In a cleft of the target, a histidine sits beside a proline, with phenylalanines, methionines and another proline close by. A polar, partly aromatic side chain is thus surrounded by greasy ones, and a binder has to satisfy both. The target is a PTS EIIB type-3 domain-containing protein from Coriobacteriaceae; domains of this family pass phosphate along during bacterial sugar uptake.

Target sequence: MKWMLCCFAGMTTSILGAKLEEEARGRGLDVEVKVFPIAEAESAMDGMQAILLGPHVKYMAEELAKTAGDIPIYIIPPQDFGMMNTKKIVDAVLEAIG

The binder was a 70-residue minibinder.

Starting binder sequence: GPEAVELELTDPDDPDGNVHVILLFRDDDGRIVALAAVVRPERKEVEPVPESDFTPVQRALYDRALALLQ

Computed backbone of the complex, before any changes:
């Protein structure tokens, strides 16, 4: 599975992506988290099973939904993003996928 | 102004090379949300810092980020 993680550019986004992959791997899931700046999201979403948005780029969710088709868009709550609560984030993304 | 501001600062006096990170943005009510952390990039460690625990370095970083957001 491939999940897109969209934020502003920054090292915390890359660390979160790696930690999400670790959490998924610990559950026996083969997930690759692909990190993109929000400006690149529309052109890069093809082939993703989910789009994860940092809380600070939530304002883009409606625009992205116009091109995402059936790809679920999950907006990470600020408390889960700040605490890097990867267990809750993975739970929520898997629920959104179905 | 920008929708969100992220600042990173390496403390030159910190022997461990820690990076102070802050992210400021507005919630749905227009209130400013601040997410601060101390990051050790080589260990992929992020230690969140609640606003009540800000050091002078983190307070200065918050103030800079707030000025840029406005």
């Amino acid at each position: 599975m491939k999940w897109m993680l969209c934020c502003f550019a920054g090292m915390t986004t890359s660390i979160l992506g790696a930690k999400l992959e670790e959490e998924a791997r610990g559950r026996g899931l083969d997930v690759e988290v692909k990190v993109f700046p929000i400006a690149e999201a529309e052109s890069a979403m093809d082939g993703m099973q989910a789009i994860l948005l940092g809380p600070h780029v939530k304002y883009m969710a409606e625009e992205l939904a116009k091109t995402a088709g059936d790809i679920p868009i999950y907006i990470i709550p600020p408390q889960d993003f700040g605490m890097m609560n990867t267990k809750k984030i993975v739970d929520a993304v898997l629920e959104a996928i179905g | 102004g920008p929708e969100a501001v992220e600042l990173e600062l390496t403390d030159p006096d910190d022997p461990d090379g820690n990076v102070h990170v802050i992210l400021l943005f507005r919630d749905d009510d227009g209130r400013i949300v601040a997410l601060a952390a101390v990051v050790r990039p080589e260990r992929k460690e992020v230690e969140p810092v609640p606003e009540s625990d800000f050091t002078p370095v983190q307070r200065a970083l918050y103030d800079r980020a707030l000025a840029l957001l406005q």

The histidine is His56, next to Pro55. Phe8, Gly10, Met11 and Thr12 line one side; Pro78, Gln79, Phe81, Gly82 and Met83 line another. In the starting design, the binder's Leu23 and Phe25, on strand 2, covered His56, while Ala4 touched Phe8 and His56. Val39 and Pro41 met Met11, Val46 met Ile15 and Met84, and Pro48 met Gly82 and Met83.

Structures and binding effects alike were computed, by scoring modelled interfaces, and not measured. Each mutant was compared with the reference, the best design so far.

## Mutant 1: positions 23 and 28

The mutations were leucine 23 to aspartate and aspartate 28 to glutamate. The pair ranked lower, so the starting design remained the reference. Leu23 had packed against the target's His56, and Asp28 had paired with Lys58. No reliable pose emerged for the mutant. Putting a charge where a greasy side chain had been probably hurt, though the pair was not separated.

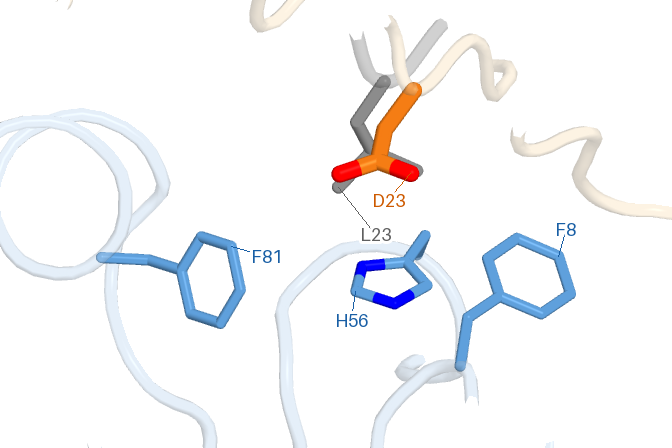
Leucine 23 (gray) and its aspartate replacement (orange) are shown with the target's Phe8, His56 and Phe81 (blue). Throughout, dashed lines are the polar contacts of just the one model drawn; the text follows the consensus of the predictions, so the two can differ.

## Mutant 2: positions 4 and 21

Alanine 4 to phenylalanine was combined with valine 21 to leucine. Binding was predicted to diminish greatly, and the reference stood. Ala4, in a loop, had touched Phe8 and His56; Val21 had rested on Thr12. Both replacements were bulkier, which may have crowded the interface, but the model gave no dependable contacts to confirm it.

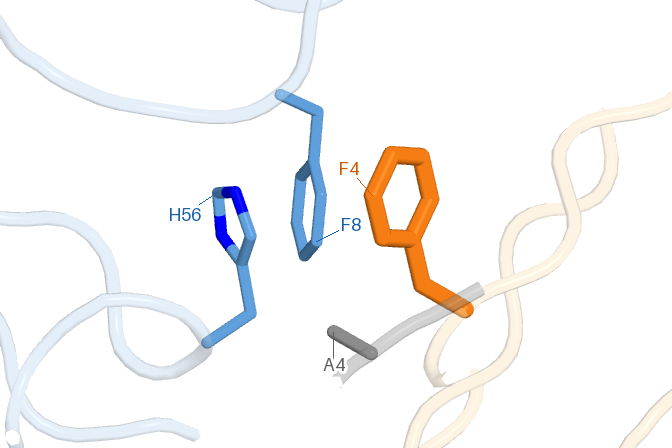
Alanine 4 to phenylalanine is shown with the target's Phe8 and His56.

## Mutant 3: positions 21 and 33

This mutant carried valine 21 to tyrosine and valine 33 to phenylalanine. It ranked lower and was not carried forward. Val21 had packed on the target's Thr12, while Val33 had only grazed Pro78. Two aromatic rings replaced two compact side chains, and the predicted pose became unreliable. Excess bulk is a plausible cause, not an established one.

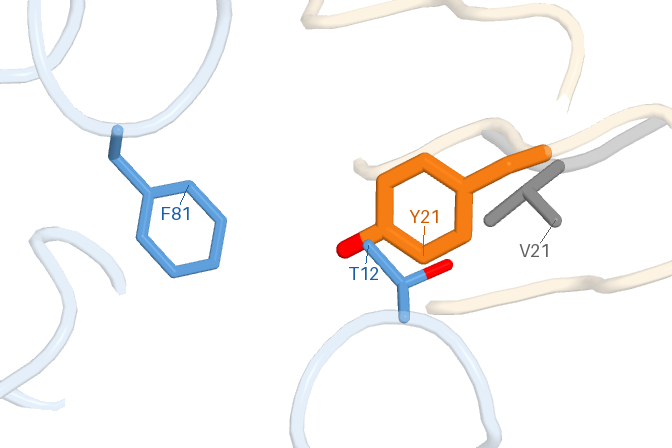
Valine 21 to tyrosine is shown with the target's Thr12 and Phe81.

## Mutant 4: positions 23 and 48

Leucine 23 to phenylalanine came with proline 48 to alanine. The mutant was predicted to bind less well, leaving the reference unchanged. Leu23 had covered His56, and Pro48 had packed on Gly82 and Met83. Alanine offers less surface than proline, so contact there may have thinned. Without a trustworthy pose, neither mutation could be singled out.

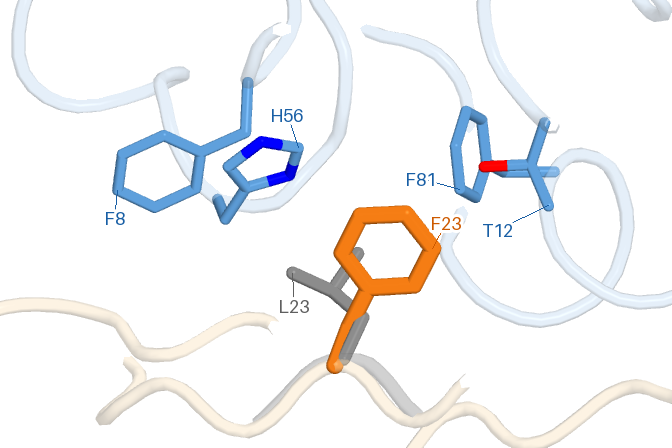
Leucine 23 to phenylalanine is shown with the target's Phe8, Thr12, His56 and Phe81.

## Mutant 5: position 23 alone

Here leucine 23 to glutamate was the only mutation. It ranked far lower, and the reference was kept. With nothing else altered, the predicted loss belonged to this position. Leucine had given His56 a nonpolar partner; glutamate brought a negative charge into a largely greasy neighborhood, the likely reason the model no longer found a convincing interface.

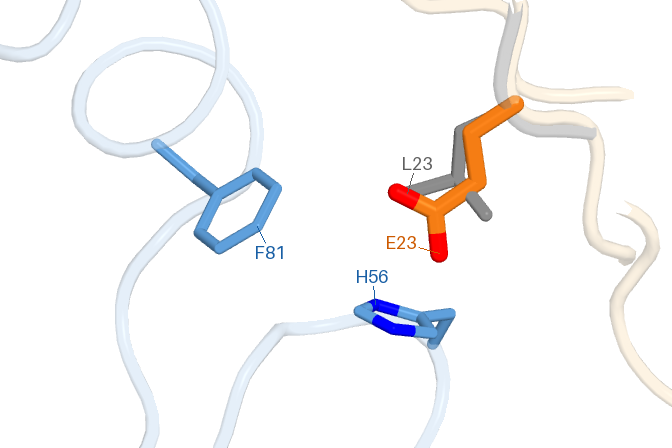
Leucine 23 to glutamate, laid onto the earlier design's pose, is shown with the target's His56 and Phe81.

## Mutant 6: positions 6 and 44

Glutamate 6 to serine was paired with lysine 44 to methionine. Together they were predicted to boost binding, and the mutant became the new reference. Glu6 had skimmed Phe8, Ala9, Gly10 and Thr12; Ser6 now packed on Phe8. Lys44 had hardly met Ile15 and Lys19, whereas Met44 packed on Ile15 and its backbone hydrogen-bonded to Lys19. Swapping a charged side chain for a greasy one probably suited Ile15.

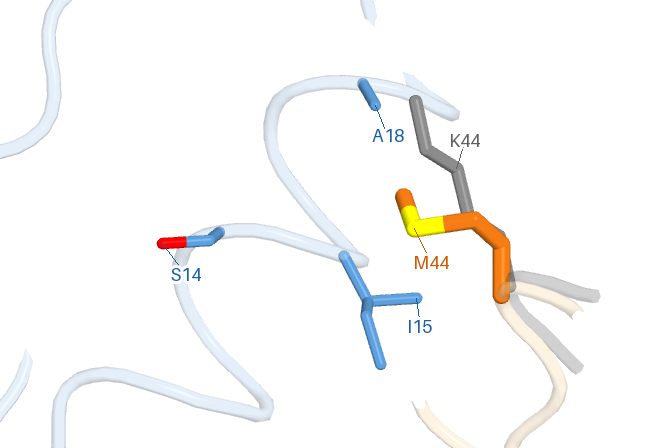
Lysine 44 to methionine is shown with the target's Ser14, Ile15 and Ala18.

## Mutant 7: positions 6 and 23

Serine 6 went back to glutamate, and leucine 23 to aspartate was tried again. The mutant ranked lower; the reference, with Ser6 and Leu23, stayed. Glu6 still packed on Phe8, but Asp23 lost the packing on His56 and made only slight contact with Phe8 and Phe81. Leu35 gained Pro78, evidently not enough to compensate. The short, charged aspartate again looked poorly suited to this spot.

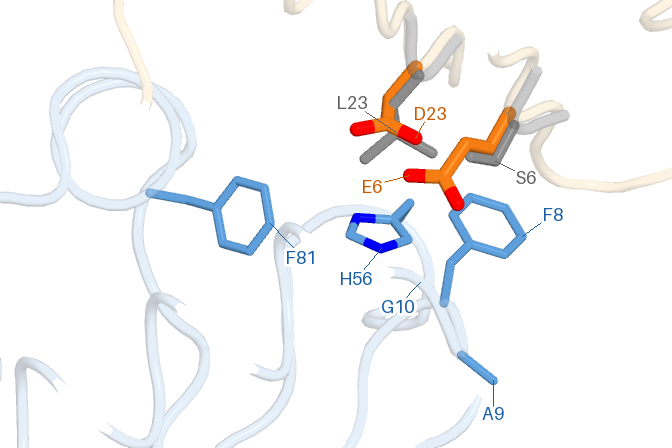
Leucine 23 to aspartate and serine 6 to glutamate are shown with the target's Phe8, Ala9, Gly10, His56 and Phe81.

## Mutant 8: positions 21 and 23

Valine 21 to serine accompanied leucine 23 to phenylalanine. This combination ranked higher and became the reference. Residue 21 made only light contact with Thr12 before and after. Phe23, however, reached from His56 to Pro55, Pro78, Phe81 and Gly82, and its larger aromatic surface plausibly drove the gain. Glu3 also formed a salt bridge with Lys58, while Phe25 gave up Pro55 and His56.

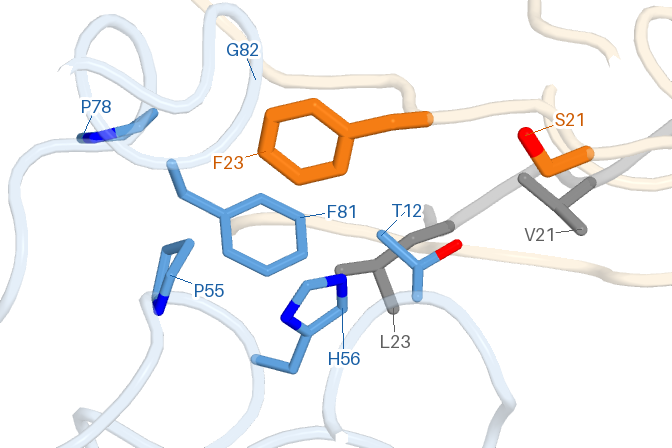
Leucine 23 to phenylalanine and valine 21 to serine are shown with the target's Thr12, Pro55, His56, Pro78, Phe81 and Gly82.

## Mutant 9: positions 4 and 23

Alanine 4 to tyrosine joined phenylalanine 23 to tyrosine. Binding was predicted to diminish, so Ala4 and Phe23 remained. The binder shifted on the target. Tyr4 packed on Phe8 and His56 and its side chain hydrogen-bonded to the backbone of Ala9, yet Tyr23 lost Pro55, His56, Pro78 and Gly82, and Glu3 lost its salt bridge. New contacts apparently did not repay the old ones.

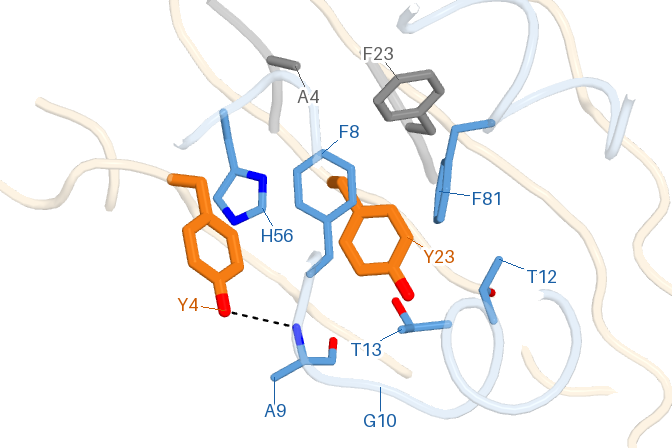
Phenylalanine 23 to tyrosine and alanine 4 to tyrosine are shown with the target's Phe8, Ala9, Gly10, Thr12, Thr13, His56 and Phe81.

## Mutant 10: positions 6 and 25

The mutations were serine 6 to glutamine and phenylalanine 25 to leucine. The result ranked far lower, and the reference held. Ser6 had packed on Phe8 and His56 and hydrogen-bonded to His56; Phe25 had covered Pro78 and Gln79. A longer side chain at 6 and the loss of an aromatic ring at 25 could each have contributed, but no credible pose showed which mattered.

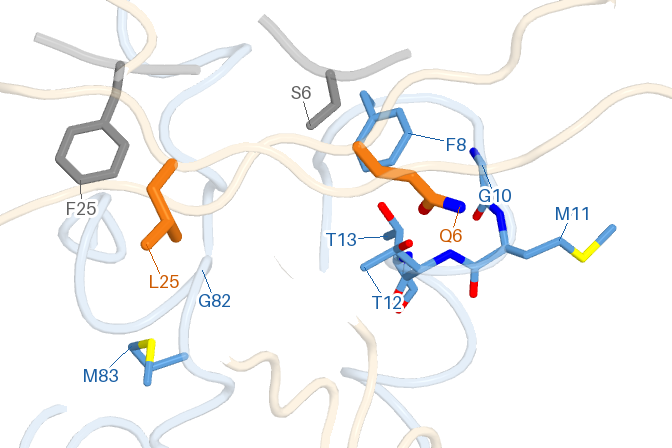
Serine 6 to glutamine and phenylalanine 25 to leucine, laid onto the earlier design's pose, are shown with the target's Phe8, Gly10, Met11, Thr12, Thr13, Gly82 and Met83.

## Mutant 11: position 4 alone

Alanine 4 to valine was tested by itself. It ranked higher and was carried forward as the reference. Ala4 had packed on Pro55 only; Val4 covered Pro55, His56 and Pro78. A modest increase in nonpolar surface probably explains the predicted gain, which came even though Glu3 lost its salt bridge with Lys58. Leu35 also picked up Met83.

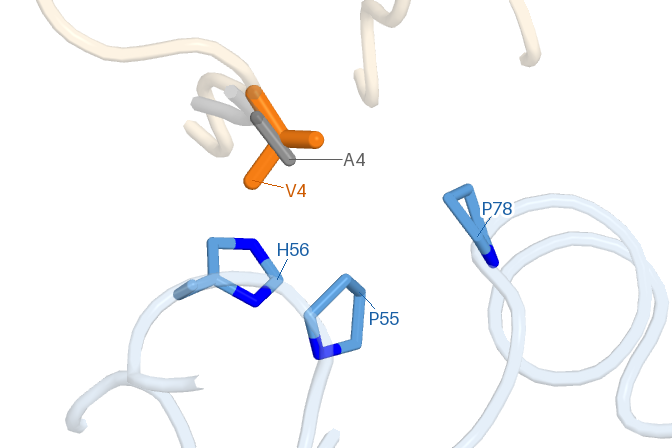
Alanine 4 to valine is shown with the target's Pro55, His56 and Pro78.

## Mutant 12: positions 5 and 25

Valine 5 to leucine was combined with phenylalanine 25 to alanine. Predicted binding dropped sharply, and the reference was retained. Val5 had barely met His56, but Phe25 had packed on Pro78 and Gln79. Alanine is too small to replace that ring's surface, a likely contributor, although the two mutations were never separated and the modelled pose was unreliable.

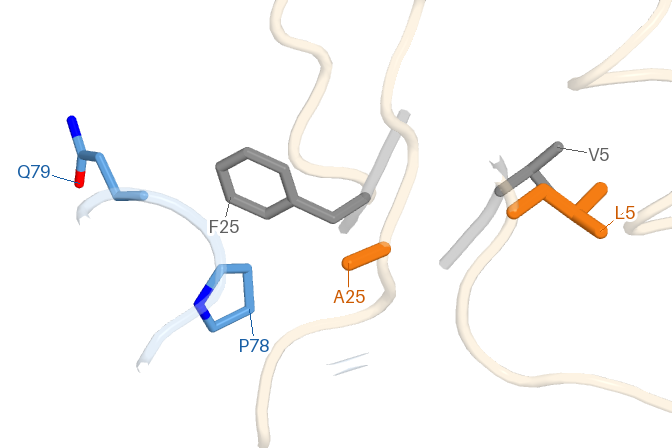
Phenylalanine 25 to alanine and valine 5 to leucine are shown with the target's Pro78 and Gln79.

## Mutant 13: positions 4 and 5

Valine 4 to tyrosine and valine 5 to tyrosine were introduced together. The mutant ranked far lower, so both valines stayed. Val4 had fitted against Pro55, His56 and Pro78, with Val5 just touching His56. Two large, neighboring rings may have been too much for this corner, but no clear interface survived to test that idea.

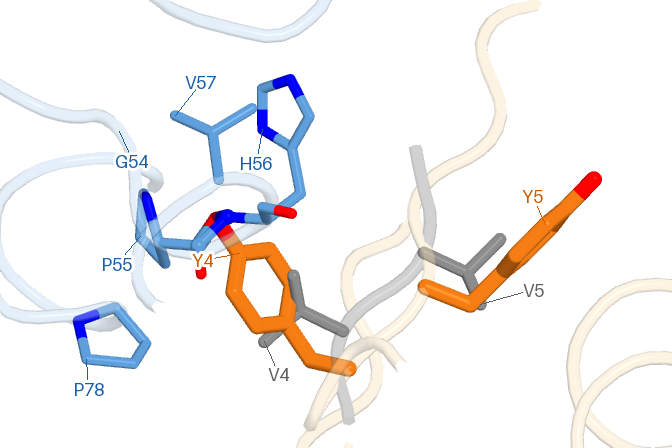
Valine 4 to tyrosine and valine 5 to tyrosine are shown with the target's Gly54, Pro55, His56, Val57 and Pro78.

## Mutant 14: positions 8 and 39

Glutamate 8 to proline was joined by valine 39 to isoleucine. Binding was predicted to diminish greatly, and the reference did not change. Glu8 had packed on Phe8, Gly10 and Met11 of the target and hydrogen-bonded to Thr12 and to the backbone of Met11 and Thr12. Proline's side chain cannot make such hydrogen bonds, a probable cause of the loss. Val39 had made only slight contacts.

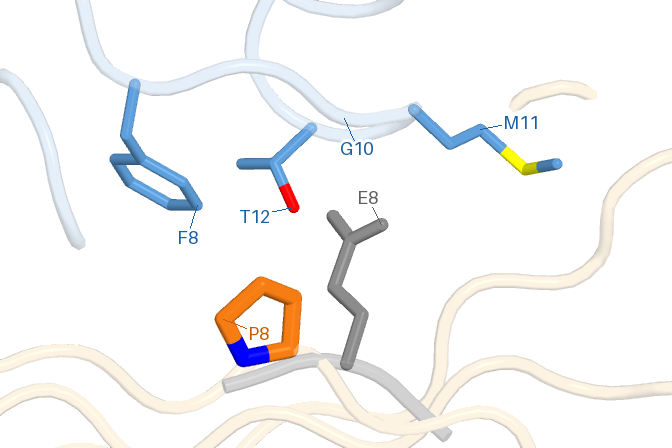
Glutamate 8 to proline is shown with the target's Phe8, Gly10, Met11 and Thr12.

## Mutant 15: position 46 alone

Valine 46 to tryptophan was a single mutation. It ranked level with the reference, which was therefore kept. Val46 had packed on Ile15 and Met84; Trp46 exchanged Ile15 for Gly82 and Met83 while keeping Met84. Val39 moved onto Ile15. The contacts were redistributed, and the large ring brought no predicted advantage.

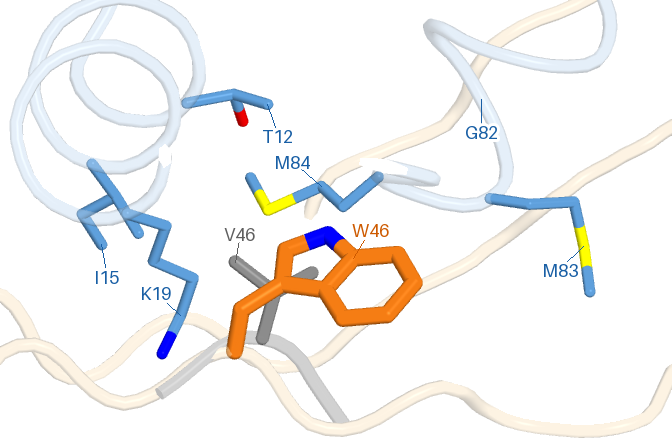
Valine 46 to tryptophan is shown with the target's Thr12, Ile15, Lys19, Gly82, Met83 and Met84.

## Mutant 16: positions 23 and 25

Phenylalanine 23 to leucine was paired with phenylalanine 25 to tyrosine. The mutant ranked lower, leaving both phenylalanines in the reference. Leu23 kept Phe81 but lost Pro55, His56, Pro78 and Gly82. Tyr25 kept Pro78 and lost Gln79. The smaller, non-aromatic side chain at 23 plausibly cost the most surface, and Pro48's new contact with Met83 did not offset it.

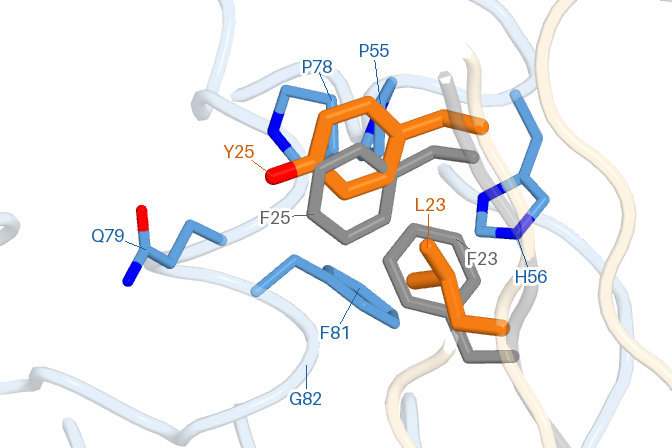
Phenylalanine 23 to leucine and phenylalanine 25 to tyrosine are shown with the target's Pro55, His56, Pro78, Gln79, Phe81 and Gly82.

## Mutant 17: positions 39 and 46

Valine 39 to isoleucine came with valine 46 to alanine. The pair was predicted to boost binding and replaced the reference. Ile39 packed firmly on Met11 and Ile15, where Val39 had only brushed them. Ala46 retained just a light touch on Ile15, and Met44 gained Ser14 while losing its backbone hydrogen bond to Lys19. Isoleucine's extra nonpolar surface may have helped, but the pair was not separated.

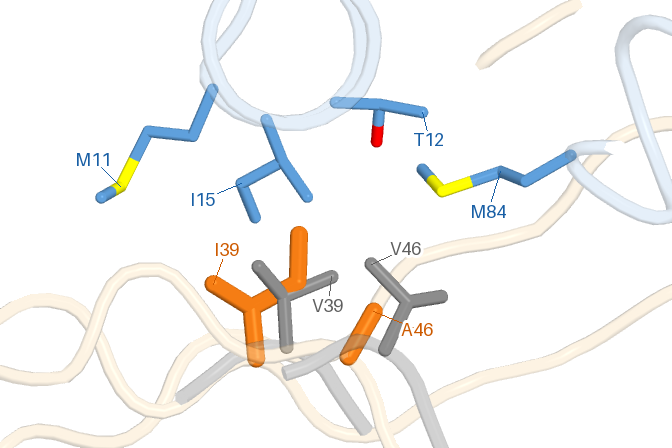
Valine 39 to isoleucine and valine 46 to alanine are shown with the target's Met11, Thr12, Ile15 and Met84.

## The final design

The last reference was the best design overall, and it ranked far higher than the start. It combined Val4, Ser6, Ser21, Phe23, Ile39, Met44 and Ala46, and its interface was predicted with confidence.

Final binder sequence: GPEVVSLELTDPDDPDGNVHSIFLFRDDDGRIVALAAVIRPERMEAEPVPESDFTPVQRALYDRALALLQ

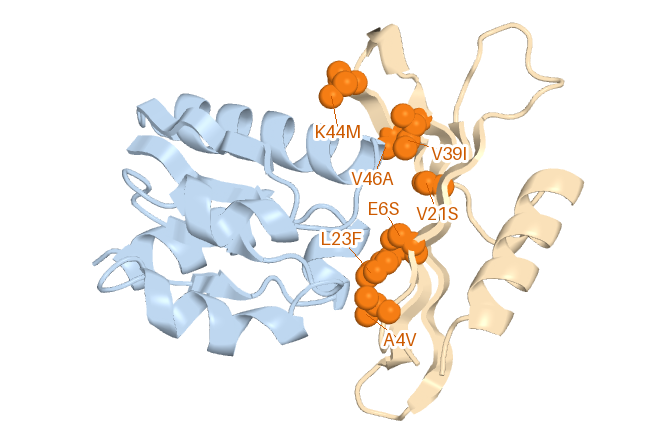
The whole final complex is shown with the target in pale blue, the binder in pale orange and the side chains that differ from the start as orange spheres.

## What this target wants from a binder

The predictions favored a greasy, aromatic center. At binder position 23, phenylalanine suited the pocket of Pro55, His56, Pro78, Phe81 and Gly82, although it failed once alongside alanine 48. Acidic residues there ranked lower every time, and glutamate did so alone. Phenylalanine 25, on Pro78 and Gln79, also looked worth keeping: leucine, alanine and tyrosine all appeared in lower-ranked mutants, though always with a second mutation.

At position 4, the predictions favored a compact nonpolar side chain. Valine improved on alanine by itself, whereas phenylalanine and tyrosine appeared only in losing pairs. Serine 6 offered a small polar contact to His56, and glutamate 8 hydrogen-bonded around Met11 and Thr12; proline at 8 is best avoided, with the caution that it was tested in a pair.

Toward Met11, Ser14 and Ile15, isoleucine 39 and methionine 44 supplied nonpolar contact, each within a winning pair. Position 46 seemed tolerant: tryptophan changed little, and alanine was part of the final gain. Overall, the predictions favored filling the central pocket with an aromatic ring, keeping its edges compact, and placing polar groups where the target can hydrogen-bond to them.